The target is the plasmid pRiA4b Orf3-like domain-containing protein of the Burkholderia cepacia complex.

Target sequence: MRDAASVPSGPRVMRLRISLEGVEPAIWRRLEVPADIALDDLHDVIQAAMGWHNRHRYGFGLAGAIGMLPPTASGAADVRLEATGGAGSSFTYTYDLDDDWRHVIEIEAVSIAAPEVRTPRCVAGARACPPEDCGGPAGYAALLRTLSGRMTDDKRELLAWLDEPFDPEVFRVAEANARLASLR

Starting binder sequence: MTLLEQYDEGFTRFRLLPAQPGPDTWILRIAPRDIRDRDPDYNFVEWIYTDRATFEAAAAPMREAFREKARQ

The two are predicted to dock like this:
Amino acid sequence: MRDAASVPSGPRVMRLRISLEGVEPAIWRRLEVPADIALDDLHDVIQAAMGWHNRHRYGFGLAGAIGMLPPTASGAADVRLEATGGAGSSFTYTYDLDDDWRHVIEIEAVSIAAPEVRTPRCVAGARACPPEDCGGPAGYAALLRTLSGRMTDDKRELLAWLDEPFDPEVFRVAEANARLASLR
Amino acid sequence: MTLLEQYDEGFTRFRLLPAQPGPDTWILRIAPRDIRDRDPDYNFVEWIYTDRATFEAAAAPMREAFREKARQ
């Protein structure tokens, strides 16, 4: 018989590395989230961590295995992050099914959090989120080439479309966490 | 993507969409029944299999569960 004190107890937290496919250098975020977060809530967390505005369809792709899916599974609200696997596992998240922003989500670690710490947070990341509706990885690559080039009519049009200065290399953890804090 | 079978669960808000998106890839997708796939609120969760036998073993009980609910 096993002593209950030798089994970890308390809420589990997963550290996730979320990286955008098809963009180099990598755009990525490292998050700590409750292991029992529902996937529809994880979608909101990823949106906030990246900097998008939740305007498009999304989906999760999980590694299949022999085993029971709950017979009453009802979409992202009923699938929990911990059901996707443990440390070393990965799965995918796609935002905007037309622009096809595919993310690889790697579960880097599972740990026990202090009971009072249950909110998602961003702990690291790199590079700015691609603008909404810029045409996916290929469109973003073209955007970056135009932005880095000489002032042409195409570049003027791009700058007007962006409406704000855009620096592809800037990511600020504090800004991601401010967006996360405004989620309920 | 080539759909293999689709269920409409009578009083549930979700449907099961078994499919074969590629020659060596099978999926079990669950998506909202009443939200069209071009609606911005559309979302899905899917399980991805690269072995047909594993896909069929996972799919059979889920198909039956959805079929049973559809008869209600």

All structures and binding outcomes here are computed predictions, not measurements.

## Step 1: E46D/M62Q

Binder strand residue E46 pairs its backbone with target F60 and L62, while helix residue M62 packs against target L69 and P71. The E46D/M62Q variant is predicted to bind far more weakly than the parent sequence, here the starting design. D46 preserves the pairing, and Q62 trades its packing for a hydrogen bond to the target's P70 backbone. Lost hydrophobic contact may be responsible, but neither substitution is tested alone.

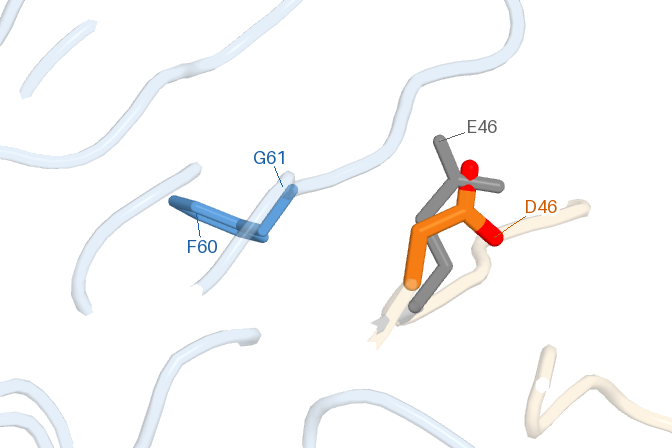
E46D beside target F60 and G61, with the old side chain gray, the new one orange and target residues blue. These views use one predicted model apiece and draw its polar contacts as dashes; the text follows the consensus of the predictions, so the two can differ.

## Step 2: F44L

The binder's F44 pairs with the backbone of target Y58 and F60 and rests against Y58, G59 and L97. F44L is predicted to underperform the parent sequence by a wide margin. No reliable pose emerges, suggesting that a smaller hydrophobic side chain cannot replace the flat ring over G59.

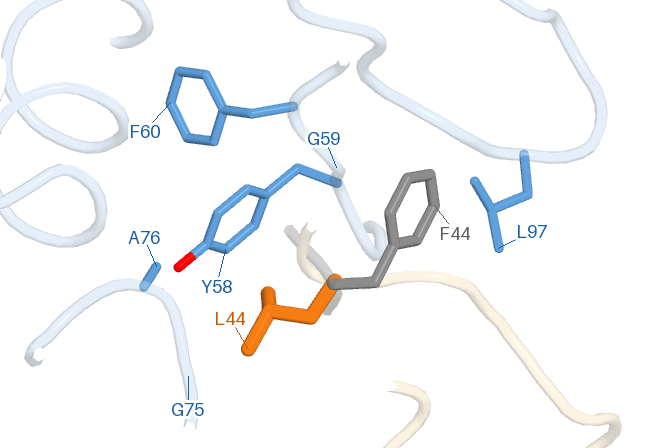
F44L with target Y58, G59, F60 and L97.

## Step 3: I48R

Further along the binder strand, I48 forms backbone hydrogen bonds with target L62 and G64. I48R reduces modelled target engagement. R48 retains these bonds, but the binder's D37 and Y42 lose theirs to target R57 and Y58. Isoleucine's preference for strands may matter, although the local contacts do not explain the result.

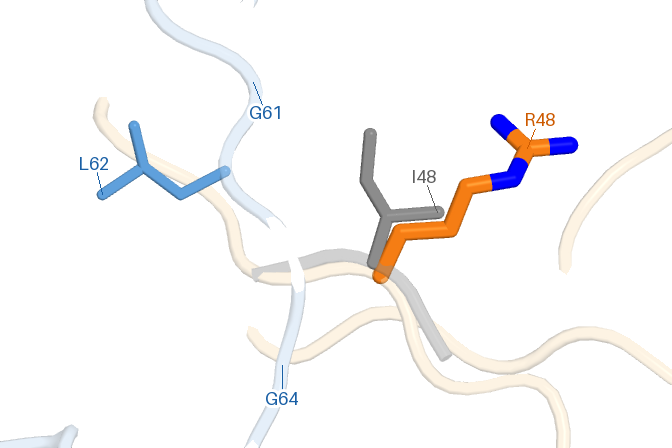
I48R with target G61, L62 and G64.

## Step 4: F44N

F44N places a small amide where the binder's ring meets target Y58, G59 and L97. The predicted grip loosens greatly. As with leucine, the complex cannot be modelled with confidence, which strengthens the inference that this position needs a broad aromatic surface.

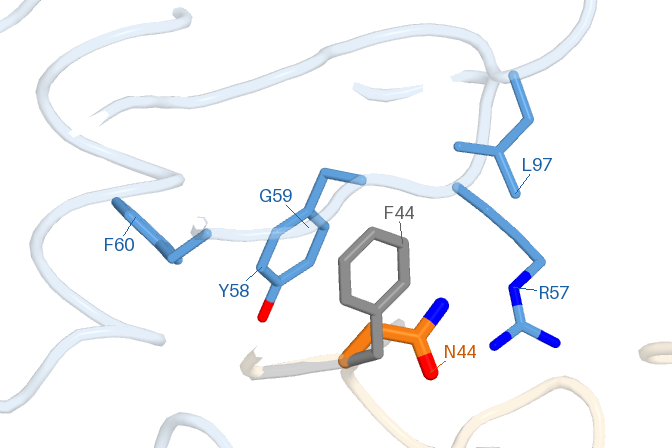
F44N with target Y58, G59 and L97.

## Step 5: Y49Q

The binder's Y49 lies against target loop residues G64 and A65. Y49Q performs worse than the parent sequence in the predictions. Q49 hydrogen-bonds to the G64 backbone, but neighbouring binder residue I48 loses its own bond to G64. The new polar contact apparently does not make up for the lost ring packing and strand pairing.

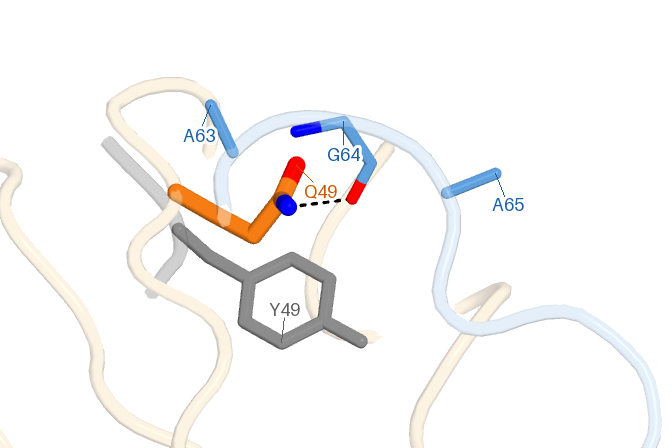
Y49Q with target A63, G64 and A65.

## Step 6: L28I

L28, on an adjacent binder strand, only grazes target L69. Following L28I, the binder is expected to bind about as strongly as before. I28 packs against L69, but exchanging such similar side chains seems to add little, and the starting design remains the parent sequence.

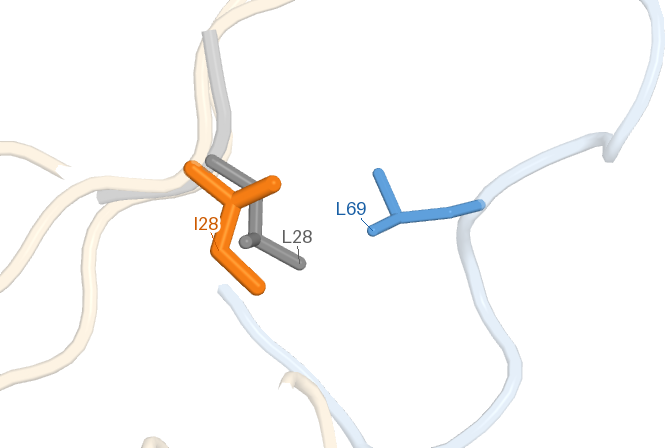
L28I beside target L69.

## Step 7: I35R/Y42R

Both positions lie in a binder loop: I35 has no persistent target contact, whereas Y42 touches target R57 and L97 and pairs with the Y58 backbone. The I35R/Y42R variant is predicted to be the weaker binder. R35 makes no lasting contact, and R42 keeps only the contact with R57. Although binder D39 gains a salt bridge to R57, added positive charge near that arginine may be unfavorable; the two effects cannot be separated.

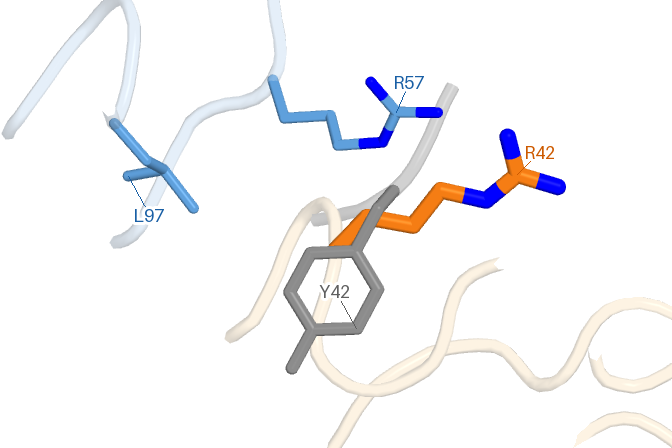
Y42R with target R57 and L97.

## Step 8: A58N

A58, in the binder helix, brushes target A65. A58N outperforms the parent sequence in the predictions and is carried forward. N58 packs against target M68 and hydrogen-bonds to the L69 backbone, probably securing a loop that alanine is too short to reach. Binder N43 also gains a hydrogen bond to target Y58, while D37 and Y42 lose their bonds to the target.

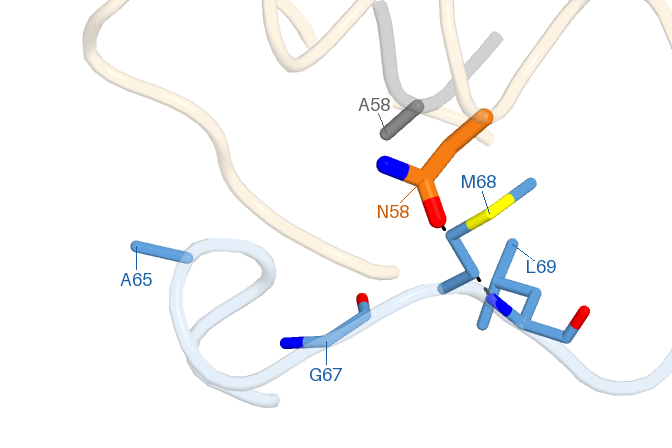
A58N with target A65, G67, M68 and L69.

## Step 9: W47N

The binder's strand residue W47 packs against target L62, G64, L69 and V79. W47N sharply reduces predicted engagement. The binder shifts position, N47 merely skims target A76, and binder M62 loses contact with target L69. The large indole probably anchors the binder in this hydrophobic patch.

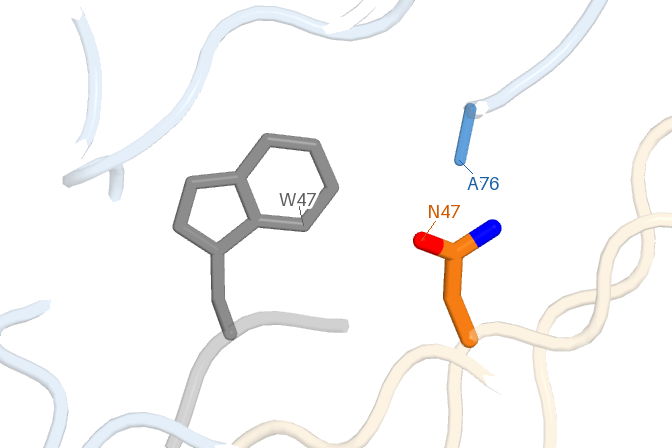
W47N near target A76, with the old binder laid onto the new pose.

## Step 10: W47S

W47S puts a still smaller side chain where the binder's tryptophan meets target L62, G64, L69 and V79. The modelled grip loosens. S47 makes only glancing contacts, again suggesting that the patch needs hydrophobic bulk. The binder's D37 and Y42 regain their target contacts, which may explain why the penalty is milder than with asparagine.

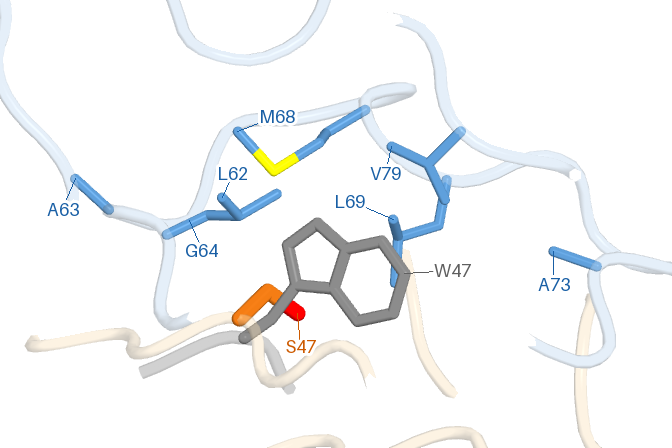
W47S with target L62, G64, M68, L69 and V79.

## Step 11: T54D

Binder helix residue T54 lightly touches target G64 and A65. T54D is predicted to perform worse than the parent sequence. D54 has no stable target contact. A carboxylate may be poorly suited to this uncharged loop, but so small a change in contacts leaves the cause uncertain.

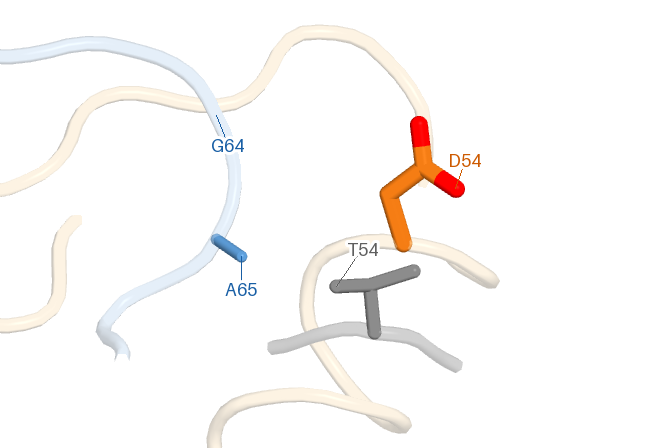
T54D with target G64 and A65.

## Step 12: N43H/Y49R

At opposite ends of the binder's pairing strand, N43 packs against target Y58 and bonds to its backbone, while Y49 rests on target G64. Following N43H/Y49R, predicted binding is much weaker. No dependable pose is found. Disturbing both ends may undo the pairing, though neither substitution can be singled out.

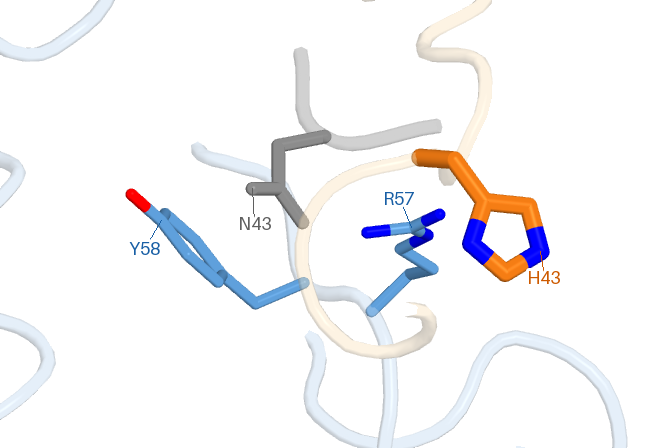
N43H near target R57 and Y58, with the variant laid onto the earlier design's pose.

## Step 13: P32E

Binder strand residue P32 sits in marginal contact with target S74 and G75. The P32E variant is the stronger binder in the predictions and becomes the parent sequence. E32 hydrogen-bonds to the target's A76 backbone, and binder D39 engages target R57. Glutamate probably helps by offering a polar contact that proline cannot make, and removing proline may also regularize the strand.

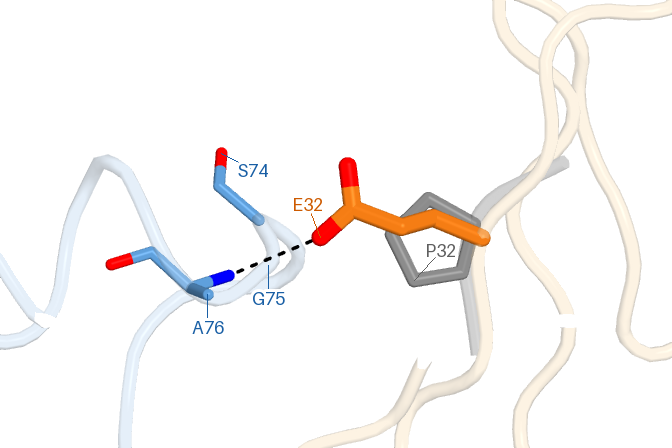
P32E with target S74, G75 and A76.

## Step 14: P18V/Y49F

Binder strand residue P18 has no sustained target contact, and Y49 packs against target G64. P18V/Y49F is predicted to outperform the parent sequence, and both substitutions are kept. V18 remains out of contact, while F49 touches target L69 as well as G64. Binder Y7 and F14 newly engage target S74 and G75, respectively. A more hydrophobic ring and a better strand-forming residue could each contribute, so the credit is unresolved.

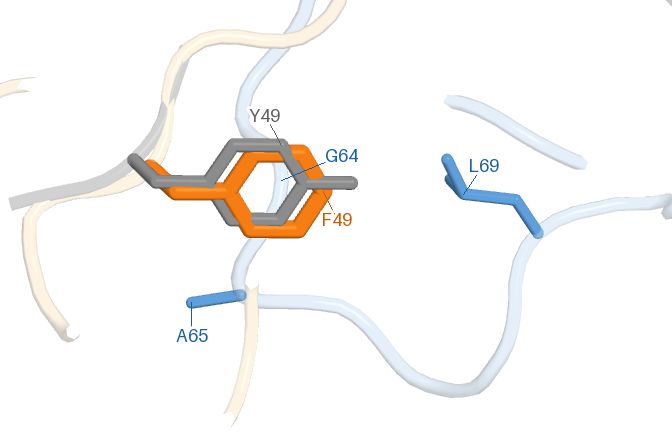
Y49F with target G64, A65 and L69.

## Step 15: V45W

The binder's V45 nestles among target L39, F60, L62 and A76. V45W reduces computed engagement relative to the parent sequence. W45 touches F60, A76 and A77 but no longer L39 or L62, and binder Y7 loses its hydrogen bond to target S74. The indole is probably too large for the space that valine fills.

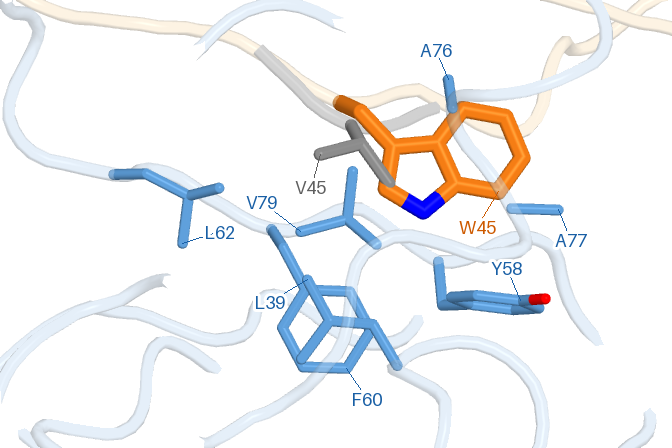
V45W with target L39, F60, L62, A76 and A77.

## Step 16: I30R/N43Q

Binder strand residue I30 packs along target A73, S74 and G75, while N43 touches target R57 and Y58 and bonds to the Y58 backbone. I30R/N43Q loosens the predicted grip severely. R30 bonds to the S74 backbone but gives up A73 and G75, and Q43 keeps its packing without the hydrogen bond. Binder Y7 also loses S74. Either substitution could account for the decline.

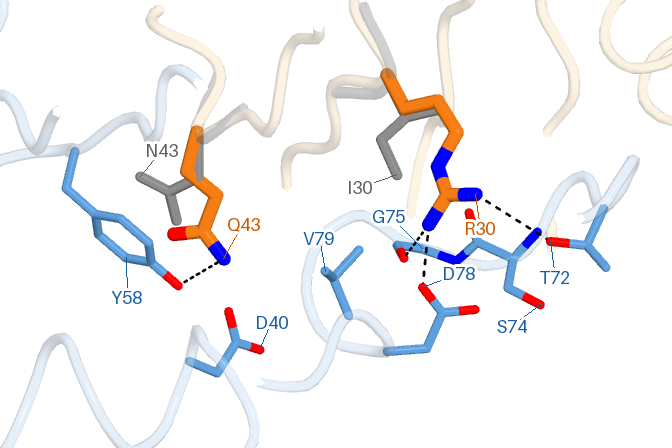
I30R/N43Q with target Y58, S74 and G75.

## What the target asks of a binder

The best design comes from step 14, carries P18V/P32E/Y49F/A58N, and is predicted, with a confidently modelled interface, to bind far better than the start.

Final binder sequence: MTLLEQYDEGFTRFRLLVAQPGPDTWILRIAERDIRDRDPDYNFVEWIFTDRATFEANAAPMREAFREKARQ

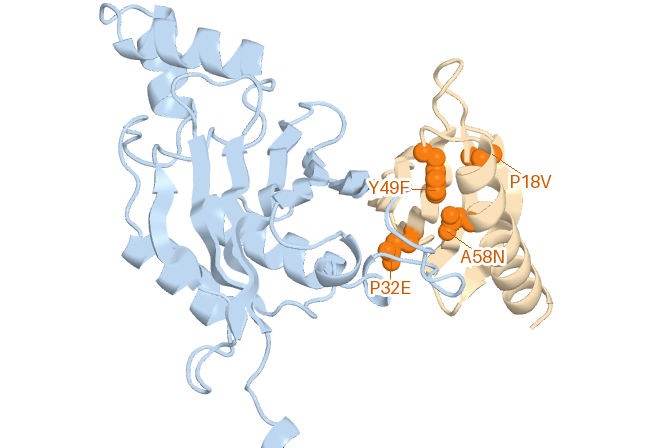
The final complex, with the target pale blue, the binder pale orange and side chains that differ from the start as orange spheres.

The predictions favor a binder strand whose positions 44, 46 and 48 pair with the target backbone from Y58 to G64. Along that strand, they favor phenylalanine at 44 over target G59, compact valine at 45, and bulky tryptophan at 47 against target L62, L69 and V79. Isoleucine is preferred to arginine at 48, and an aromatic ring appears to suit 49.

Around this core, the predictions favor polar side chains that reach the target's loop and helix backbone: asparagine at binder position 58 for target L69, and glutamate at 32 for target A76. The binder's I30, N43 and M62 seem worth keeping, although each is changed only alongside another residue.

The changes to avoid are shrinking binder positions 44 or 47, crowding 45, placing aspartate at 54 and, less certainly, adding arginine near target R57. A new hydrogen bond is no guarantee of better predicted binding, since variants that gain one at binder position 30, 49 or 62 while giving up packing all fare worse.